User: The target is a bacterial phage tail collar domain-containing protein.

Target sequence: MDPFIGQIQPFGFNFAPRGWAKCDGQLIAISSNSALFSLLGTTFGGDGRTSFGLPDLRGRSIVHIGHGPGLSSINWGERGGTEQLYVTPANMPSHSHALVNGVANVDVYTTNNNNPTQESDNGTNTLGTSGSMPDIYRENPTTADKLGGVNISGATTATGGNIPIQSRNPFLGINVCIAEFGIFPSRS

Starting binder sequence: GLEEIREKFKKMSYDEIAEEGKKYLGGNEVPKYLVKNTYRILKKNKVKDLLVKVVVELIEIYRKQNS

In silico complex, binder last:
């Protein structure tokens, strides 16, 4: 049976048979394919003066046009979708990390073998006395008897590689062609 | 024949070609795609010689298909 002009069909072989063209998005002269042009127009490309475009199915899934209940509308000739998805700050789930068993150690040095000063300088003196140490330590401290004022600041290091997520399901490539010649289809 | 139809159409306006072409393509059975894609696009782009060529070729295909 002769095909309808504009019929799209998969083939098991890897070439376009006589009278067919691969759906590779190529531009075709209107003057040489006037019947096909009358059916497609410039839906898939072309200037509408000398040329028009064929569908480009390379790497694309076919989706029926129209508006299915609960689904987005698909227009004739529309292209969409992406091969990859990127996780961005805008679409990343919110999360946090607790600091588990964080510890700060504070070394407090003392000495009794140098003369005391009334003030600390930039790290070159410490607590001390002028020979006879006063009793400055208290036995049996409670949890309320702590020195205060340790601040920890900083940030964690970054992790993650910004690698895109592949969004294509398993697929099998089949040669898909459109009929350039054949029976001119009519509407009922 | 077809050459006579082509010379006739060359003397017509876009709208006249559309109406006269329908008579050779089965009158009221002319597909909406033909009217929508051929006349509208080629008229908008002011490519009358191409419109004549396309319509004559469609007439030839139609005649062969319905002979």
């Amino acid at each position: 049976m002769d095909p309808f002009i504009g019929q799209i069909q998969p083939f098991g072989f890897n070439f376009a048979p006589r009278g067919w063209a691969k759906c590779d998005g190529q531009l075709i002269a209107i003057s040489s394919n006037s019947a096909l042009f009358s059916l497609l127009g410039t839906t898939f490309g072309g200037d509408g003066r000398t040329s028009f475009g064929l569908p480009d199915l390379r790497g694309r899934s076919i989706v029926h046009i129209g508006h299915g209940p609960g689904l987005s509308s698909i227009n004739w000739g529309e292209r969409g979708g992406t091969e990859q998805l990127y996780v961005t700050p805008a679409n990343m789930p919110s999360h946090s990390h607790a600091l588990v068993n964080g510890v700060a150690n504070v070394d407090v040095y003392t000495t009794n073998n140098n003369n005391p000063t009334q003030e600390s300088d930039n790290g070159t003196n410490t607590l001390g006395t002028s020979g006879s140490m006063p009793d400055i330590y208290r036995e049996n401290p409670t949890t309320a008897d702590k020195l205060g004022g340790v601040n920890i600041s900083g940030a964690t290091t970054a992790t993650g590689g910004n690698i895109p997520i592949q969004s294509r399901n398993p697929f099998l490539g089949i040669n898909v062609c459109i009929a350039e010649f054949g029976i001119f289809p009519s509407r009922s | 024949g077809l050459e006579e139809i082509r010379e006739k159409f060359k003397k017509m306006s876009y709208d006249e070609i559309a109406e006269e072409g329908k008579k050779y393509l089965g009158g009221n059975e002319v597909p909406k795609y033909l009217v929508k894609n051929t006349y509208r696009i080629l008229k908008k782009n002011k490519v009358k010689d191409l419109l004549v060529k396309v319509v004559v070729e469609l007439i030839e295909i139609y005649r062969k298909q319905n002979s």

Reply: The structures and binding effects here are model predictions, so experiments might show something different.

User: What does Val47Ala/Glu57Lys do to the binder? Its loop residue Val47 rests against target Arg49, and Glu57 in helix 4 hydrogen-bonds to target Ser34.

Reply: This mutant is predicted to bind worse than the start. It has no reliable modelled placement, so its contacts are unknown. Alanine may cover Arg49 less well, and lysine cannot accept a hydrogen bond from serine, but the two effects cannot be separated.

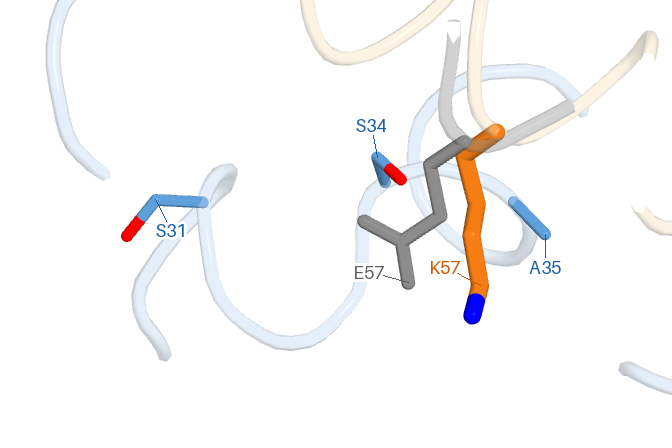
Glu57Lys near target Ser31, Ser34 and Ala35, with the old side chain gray, the new one orange and target residues blue. Here and below, any dashes link polar atoms that lie close in one sampled model; a bond that most other predictions lack is treated as absent in the text.

User: What about Val47Tyr alone, at that same contact with target Arg49?

Reply: Predicted binding is reduced, and the start remains the best design so far. The complex is too uncertain to read, though a bulky ring may fit this loop less well than compact valine.

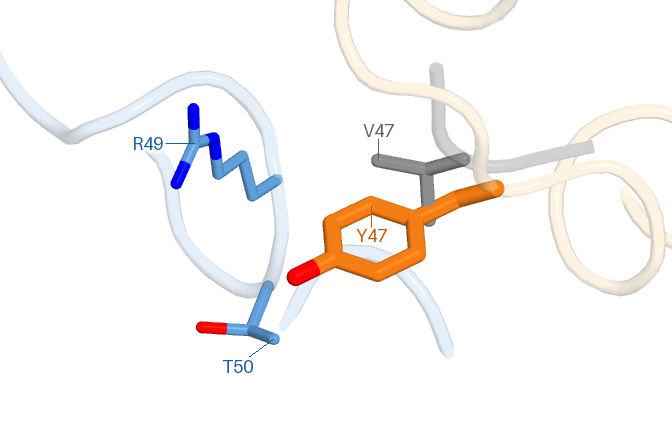
Val47Tyr beside target Arg49 and Thr50.

User: How does Leu50Val/Glu57Asp fare? In helix 4, Leu50 touches target Ile30 and Ser31, while Glu57 bonds to target Ser34.

Reply: It is predicted to bind far better, and both swaps are carried forward. Val50 touches only Ile30, and Asp57 keeps the Ser34 hydrogen bond. Elsewhere, binder Val30 gains contact with target Arg187, and binder Leu34 with target Ser38. Shorter side chains may let the helices settle closer, although neither swap can be credited alone.

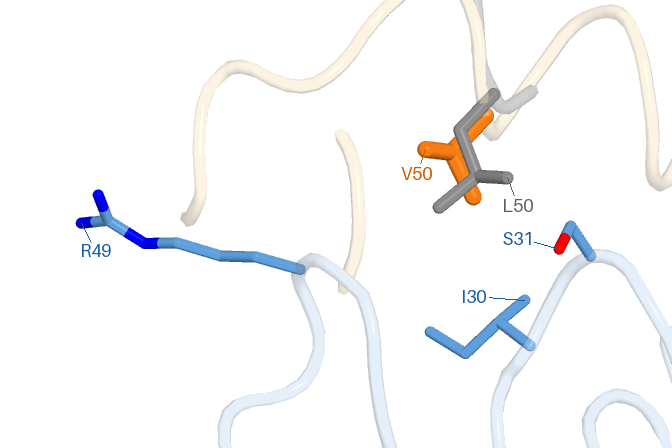
Leu50Val with target Ile30, Ser31 and Arg49.

User: And Tyr33Val/Gln65Phe? Tyr33 in helix 3 grazes target Arg187. Gln65 in helix 4 lies against target Ile183 and Phe184 and hydrogen-bonds to the latter's backbone.

Reply: This is a far poorer predicted binder than the best design so far. Val33 has no lasting contact, Phe65 lies against target Gly182 and Ile183, and binder Thr38 loses target Ser38. Phenylalanine's side chain cannot make glutamine's hydrogen bond, which plausibly accounts for part of the loss.

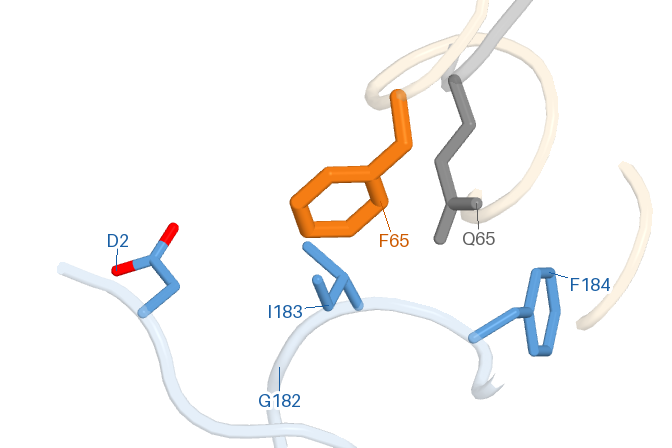
Gln65Phe with target Asp2, Gly182, Ile183 and Phe184.

User: What happens with Val30Ile/Tyr33Glu in helix 3? Val30 lies along the target stretch from Phe184 to Arg187, and Tyr33 just brushes that arginine.

Reply: Predicted binding is essentially unchanged, and the swaps are not kept. Neither new residue holds a steady contact with the target. This suggests that the old contacts contribute little, though opposing effects could also cancel.

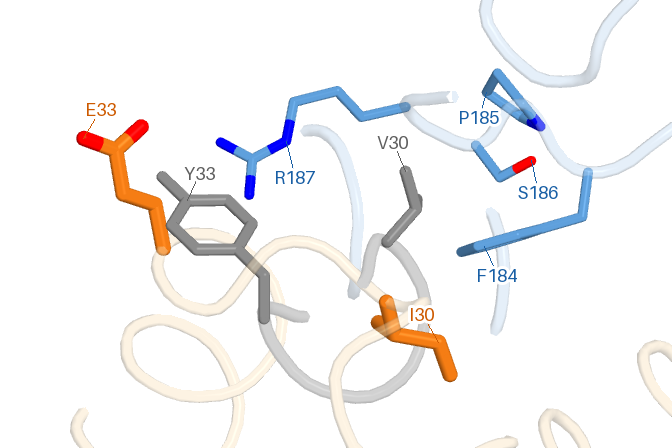
Val30Ile/Tyr33Glu with target Phe184, Pro185, Ser186 and Arg187.

User: Take Leu34Ile/Val54Tyr. Leu34 in helix 3 meets target Ser38, Leu39 and Phe184, and Val54 in helix 4 sits against target Ser34.

Reply: The pair is predicted to diminish binding greatly, so it is dropped. No dependable arrangement emerges. Tyrosine may be too large for the space against the target helix, and isoleucine, branching nearer the backbone, may not reproduce leucine's fit.

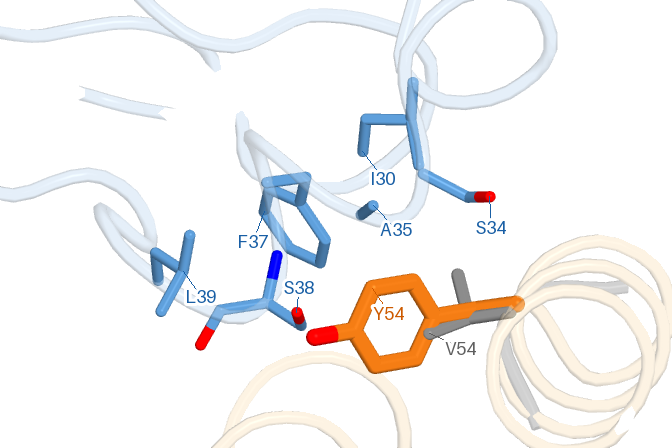
Val54Tyr laid onto the earlier design's pose, with target Ile30, Ser34, Phe37 and Ser38.

User: What about Asn45Leu/Val47Glu? Asn45 in helix 3 hydrogen-bonds to the backbone of target Gly48, and both binder residues touch target Arg49.

Reply: Predicted binding is sharply reduced. Glu47 forms a salt bridge with Arg49, but Leu45 only skims the target loop from Asp47 to Arg49. Binder Val30 also loses target Arg187, and binder Thr38 loses target Phe37 and Ser38. The new charge pair apparently cannot make up for the lost hydrogen bond and packing.

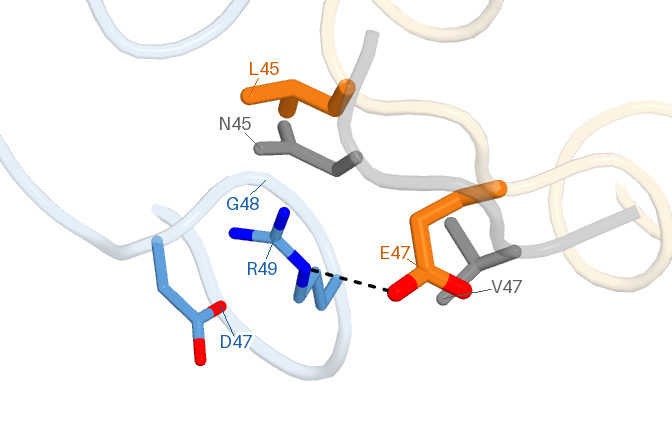
Asn45Leu/Val47Glu with target Asp47, Gly48 and Arg49.

User: How does Pro31Ala/Thr38Ala do? Both are in helix 3, where Pro31 lightly touches target Phe184 and Thr38 rests on target Phe37 and Ser38.

Reply: It is a better predicted binder and becomes the best design so far. Ala31 sits against Phe184, while Ala38 only grazes Phe37 and Ser38. Binder Asn37 and Gln65 gain hydrogen bonds to the backbones of target Ser38 and Gly182, respectively, though binder Val30 loses target Arg187. Alanine suits a helix better than proline or threonine generally does, so either swap may help seat helix 3.

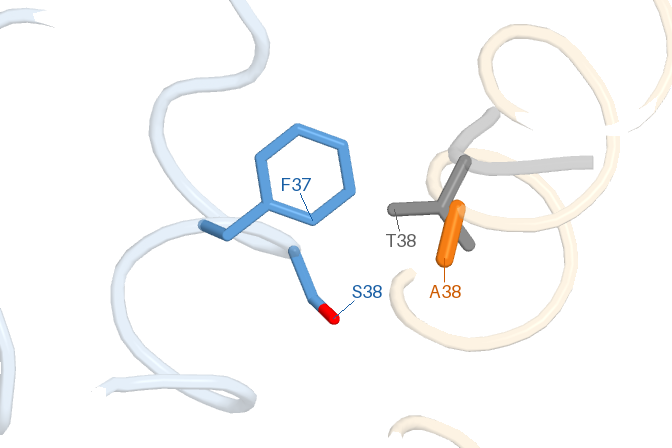
Thr38Ala with target Phe37 and Ser38.

User: From there, what does Asn37Ser/Ala38Arg do? Asn37 has that bond to the backbone of target Ser38, and Ala38 has its light contact with target Phe37 and Ser38.

Reply: This mutant is predicted to bind far worse. Arg38 hydrogen-bonds to the backbones of target Ser38 and Leu39, and binder Asn45 gains a bond to that of target Asp47. However, binder Ile41 loses target Phe37, binder Ile61 loses target Phe184, and binder Gln65 loses its bond to target Gly182. Ser37 makes no stable contact. Serine may be too short, while arginine may push the binder off the aromatic residues.

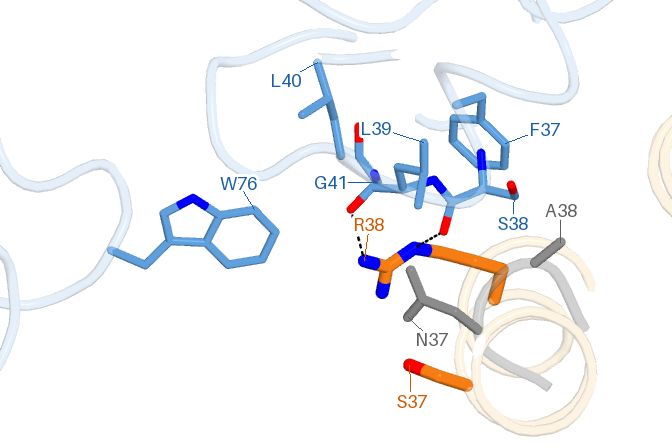
Asn37Ser/Ala38Arg with target Phe37, Ser38, Leu39 and Gly41.

User: And Asn45Thr/Leu58Pro? Asn45 hydrogen-bonds to target Gly48 and Arg49, while Leu58 in helix 4 contacts target Ala35, Ser38 and Phe184.

Reply: Predicted binding is greatly reduced, and neither swap is kept. The binder cannot be placed with any certainty. Proline lacks the backbone amide hydrogen needed within a helix and probably distorts helix 4, while threonine may not reach Gly48.

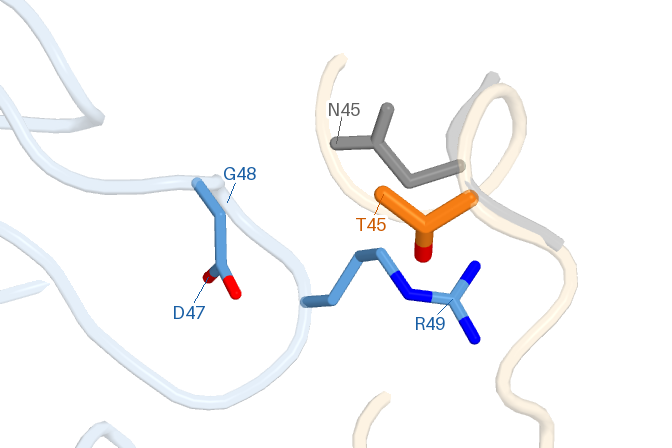
Asn45Thr laid onto the earlier design's pose, with target Asp47, Gly48 and Arg49.

User: What of Val47Leu/Val50Thr? Val47 leans on target Arg49, and Val50 on target Ile30.

Reply: It is a poorer predicted binder. Leu47 still meets Arg49, but Thr50 hardly reaches Ile30. Binder Ile61 gains target Ile5, while binder Asn45 loses its packing against target Gly48 and binder Gln65 its bond to target Gly182. One possible cause is that threonine puts a hydroxyl where a methyl better suits the nonpolar isoleucine.

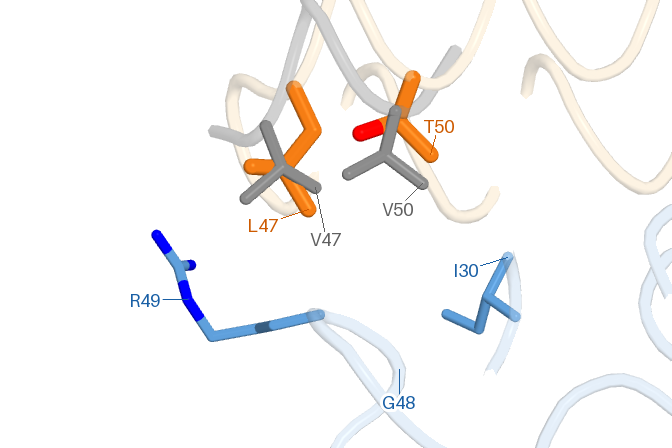
Val47Leu/Val50Thr with target Ile30, Gly48 and Arg49.

User: How about Val30Phe alone? Val30 currently touches target Pro185 and Ser186.

Reply: This swap is predicted to boost binding and is carried forward. Phe30 reaches target Ile5, Leu39, Phe184 and Pro185. Binder Ala38 settles against target Ser38, while binder Asn45 loses its packing against target Gly48. The ring probably covers a hydrophobic patch that valine and isoleucine are too small to span.

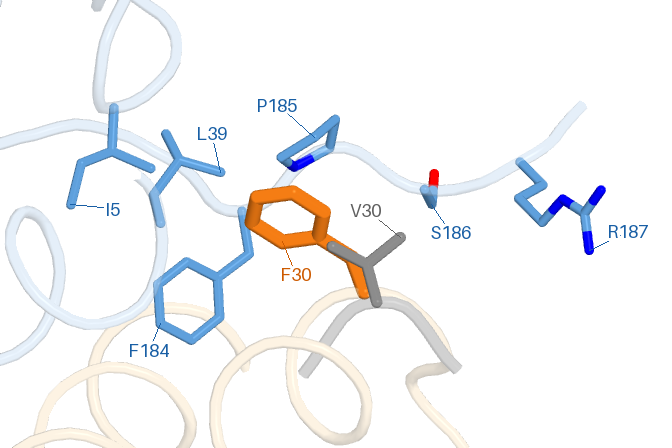
Val30Phe with target Ile5, Leu39 and Phe184 through Arg187.

User: What does Asp57Pro/Leu58Val do in helix 4? Asp57 hydrogen-bonds to target Ser34, and Leu58 touches target Ala35.

Reply: It is predicted to bind much worse than the best design so far. There is no trustworthy complex to inspect. Proline removes the hydrogen-bonding side chain and may bend the helix, and valine is both shorter and less suited to helices than leucine.

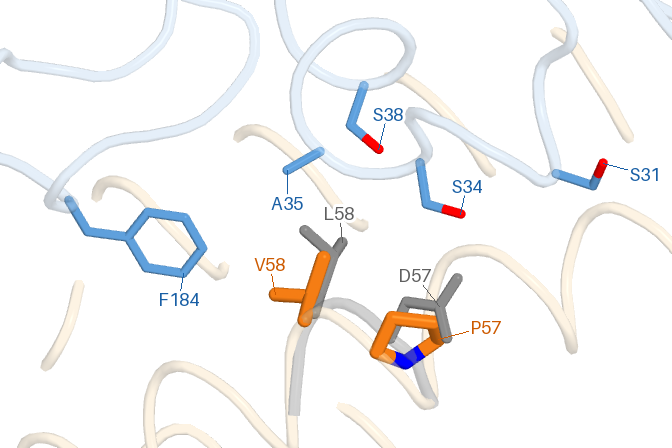
Asp57Pro/Leu58Val laid onto the earlier design's pose, with target Ser34, Ala35, Ser38 and Phe184.

User: And Val54Gln/Gln65Lys? Val54 sits against target Ser34. Gln65 touches target Ile183 and bonds to the backbones of target Gly182 and Phe184.

Reply: Together they are predicted to diminish binding severely. The binding geometry is unresolved, so any reason is tentative. Glutamine may crowd position 54, and lysine at 65 cannot both donate and accept hydrogen bonds as an amide does.

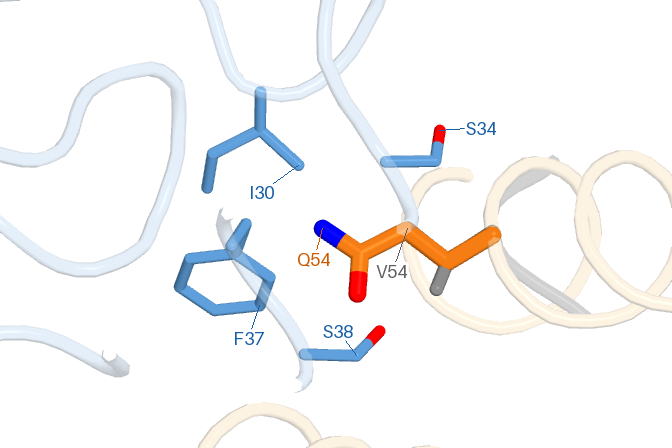
Val54Gln laid onto the earlier design's pose, with target Ile30, Ser34, Phe37 and Ser38.

User: What about Phe30Val/Val54Thr? Phe30 covers target Ile5, Leu39, Phe184 and Pro185, and Val54 meets target Ser34.

Reply: This mutant is a far poorer predicted binder. Val30 touches only target Pro185 and Arg187, while Thr54 still meets Ser34. Binder Ala38 loses target Ser38, and binder Gln65 its bond to target Gly182. Given the effect of Val30Phe alone, losing the ring probably explains part of the drop, and a polar group at 54 may add to it.

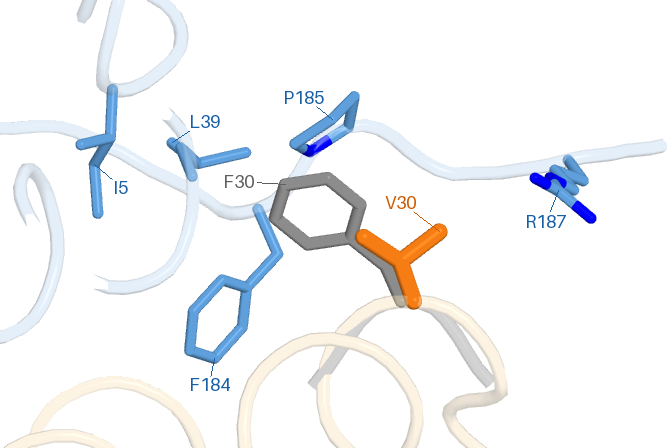
Phe30Val with target Ile5, Leu39, Phe184, Pro185 and Arg187.

User: Which design is best overall?

Reply: The one carrying Val30Phe/Pro31Ala/Thr38Ala/Leu50Val/Glu57Asp, which is predicted to bind far better than the start.

Its sequence: GLEEIREKFKKMSYDEIAEEGKKYLGGNEFAKYLVKNAYRILKKNKVKDVLVKVVVDLIEIYRKQNS

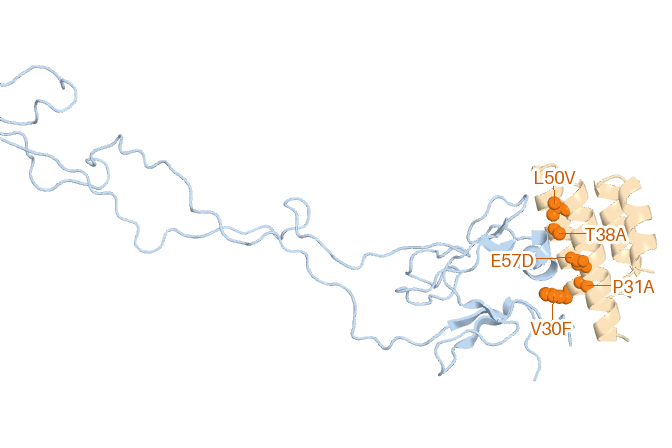
The whole final complex, with the target pale blue, the binder pale orange and side chains that differ from the start as orange spheres.

User: What does this target want from a binder?

Reply: The predictions favor hydrophobic cover for the target patch around Leu39 and Phe184, supplied by binder Phe30 with Ala31, Leu34, Ile61 and Tyr62, while binder Ile41 and Leu42 cover target Phe37. They also favor amides that bond to the target backbone: binder Asn37 to Ser38, Asn45 to Gly48, and Gln65 to Gly182 and Phe184. Elsewhere, compact binder residues fare best: Ala38, Val47, Val50, Val54 and Asp57, which bonds to target Ser34.

The predictions argue against proline within helix 4, bulk at binder positions 38 and 47, large or polar residues at 54, and replacing those amides, even when a mutant gains a salt bridge or hydrogen bond nearby. Most of these preferences come from paired swaps, so the firmest are phenylalanine over valine at 30 and valine over tyrosine at 47.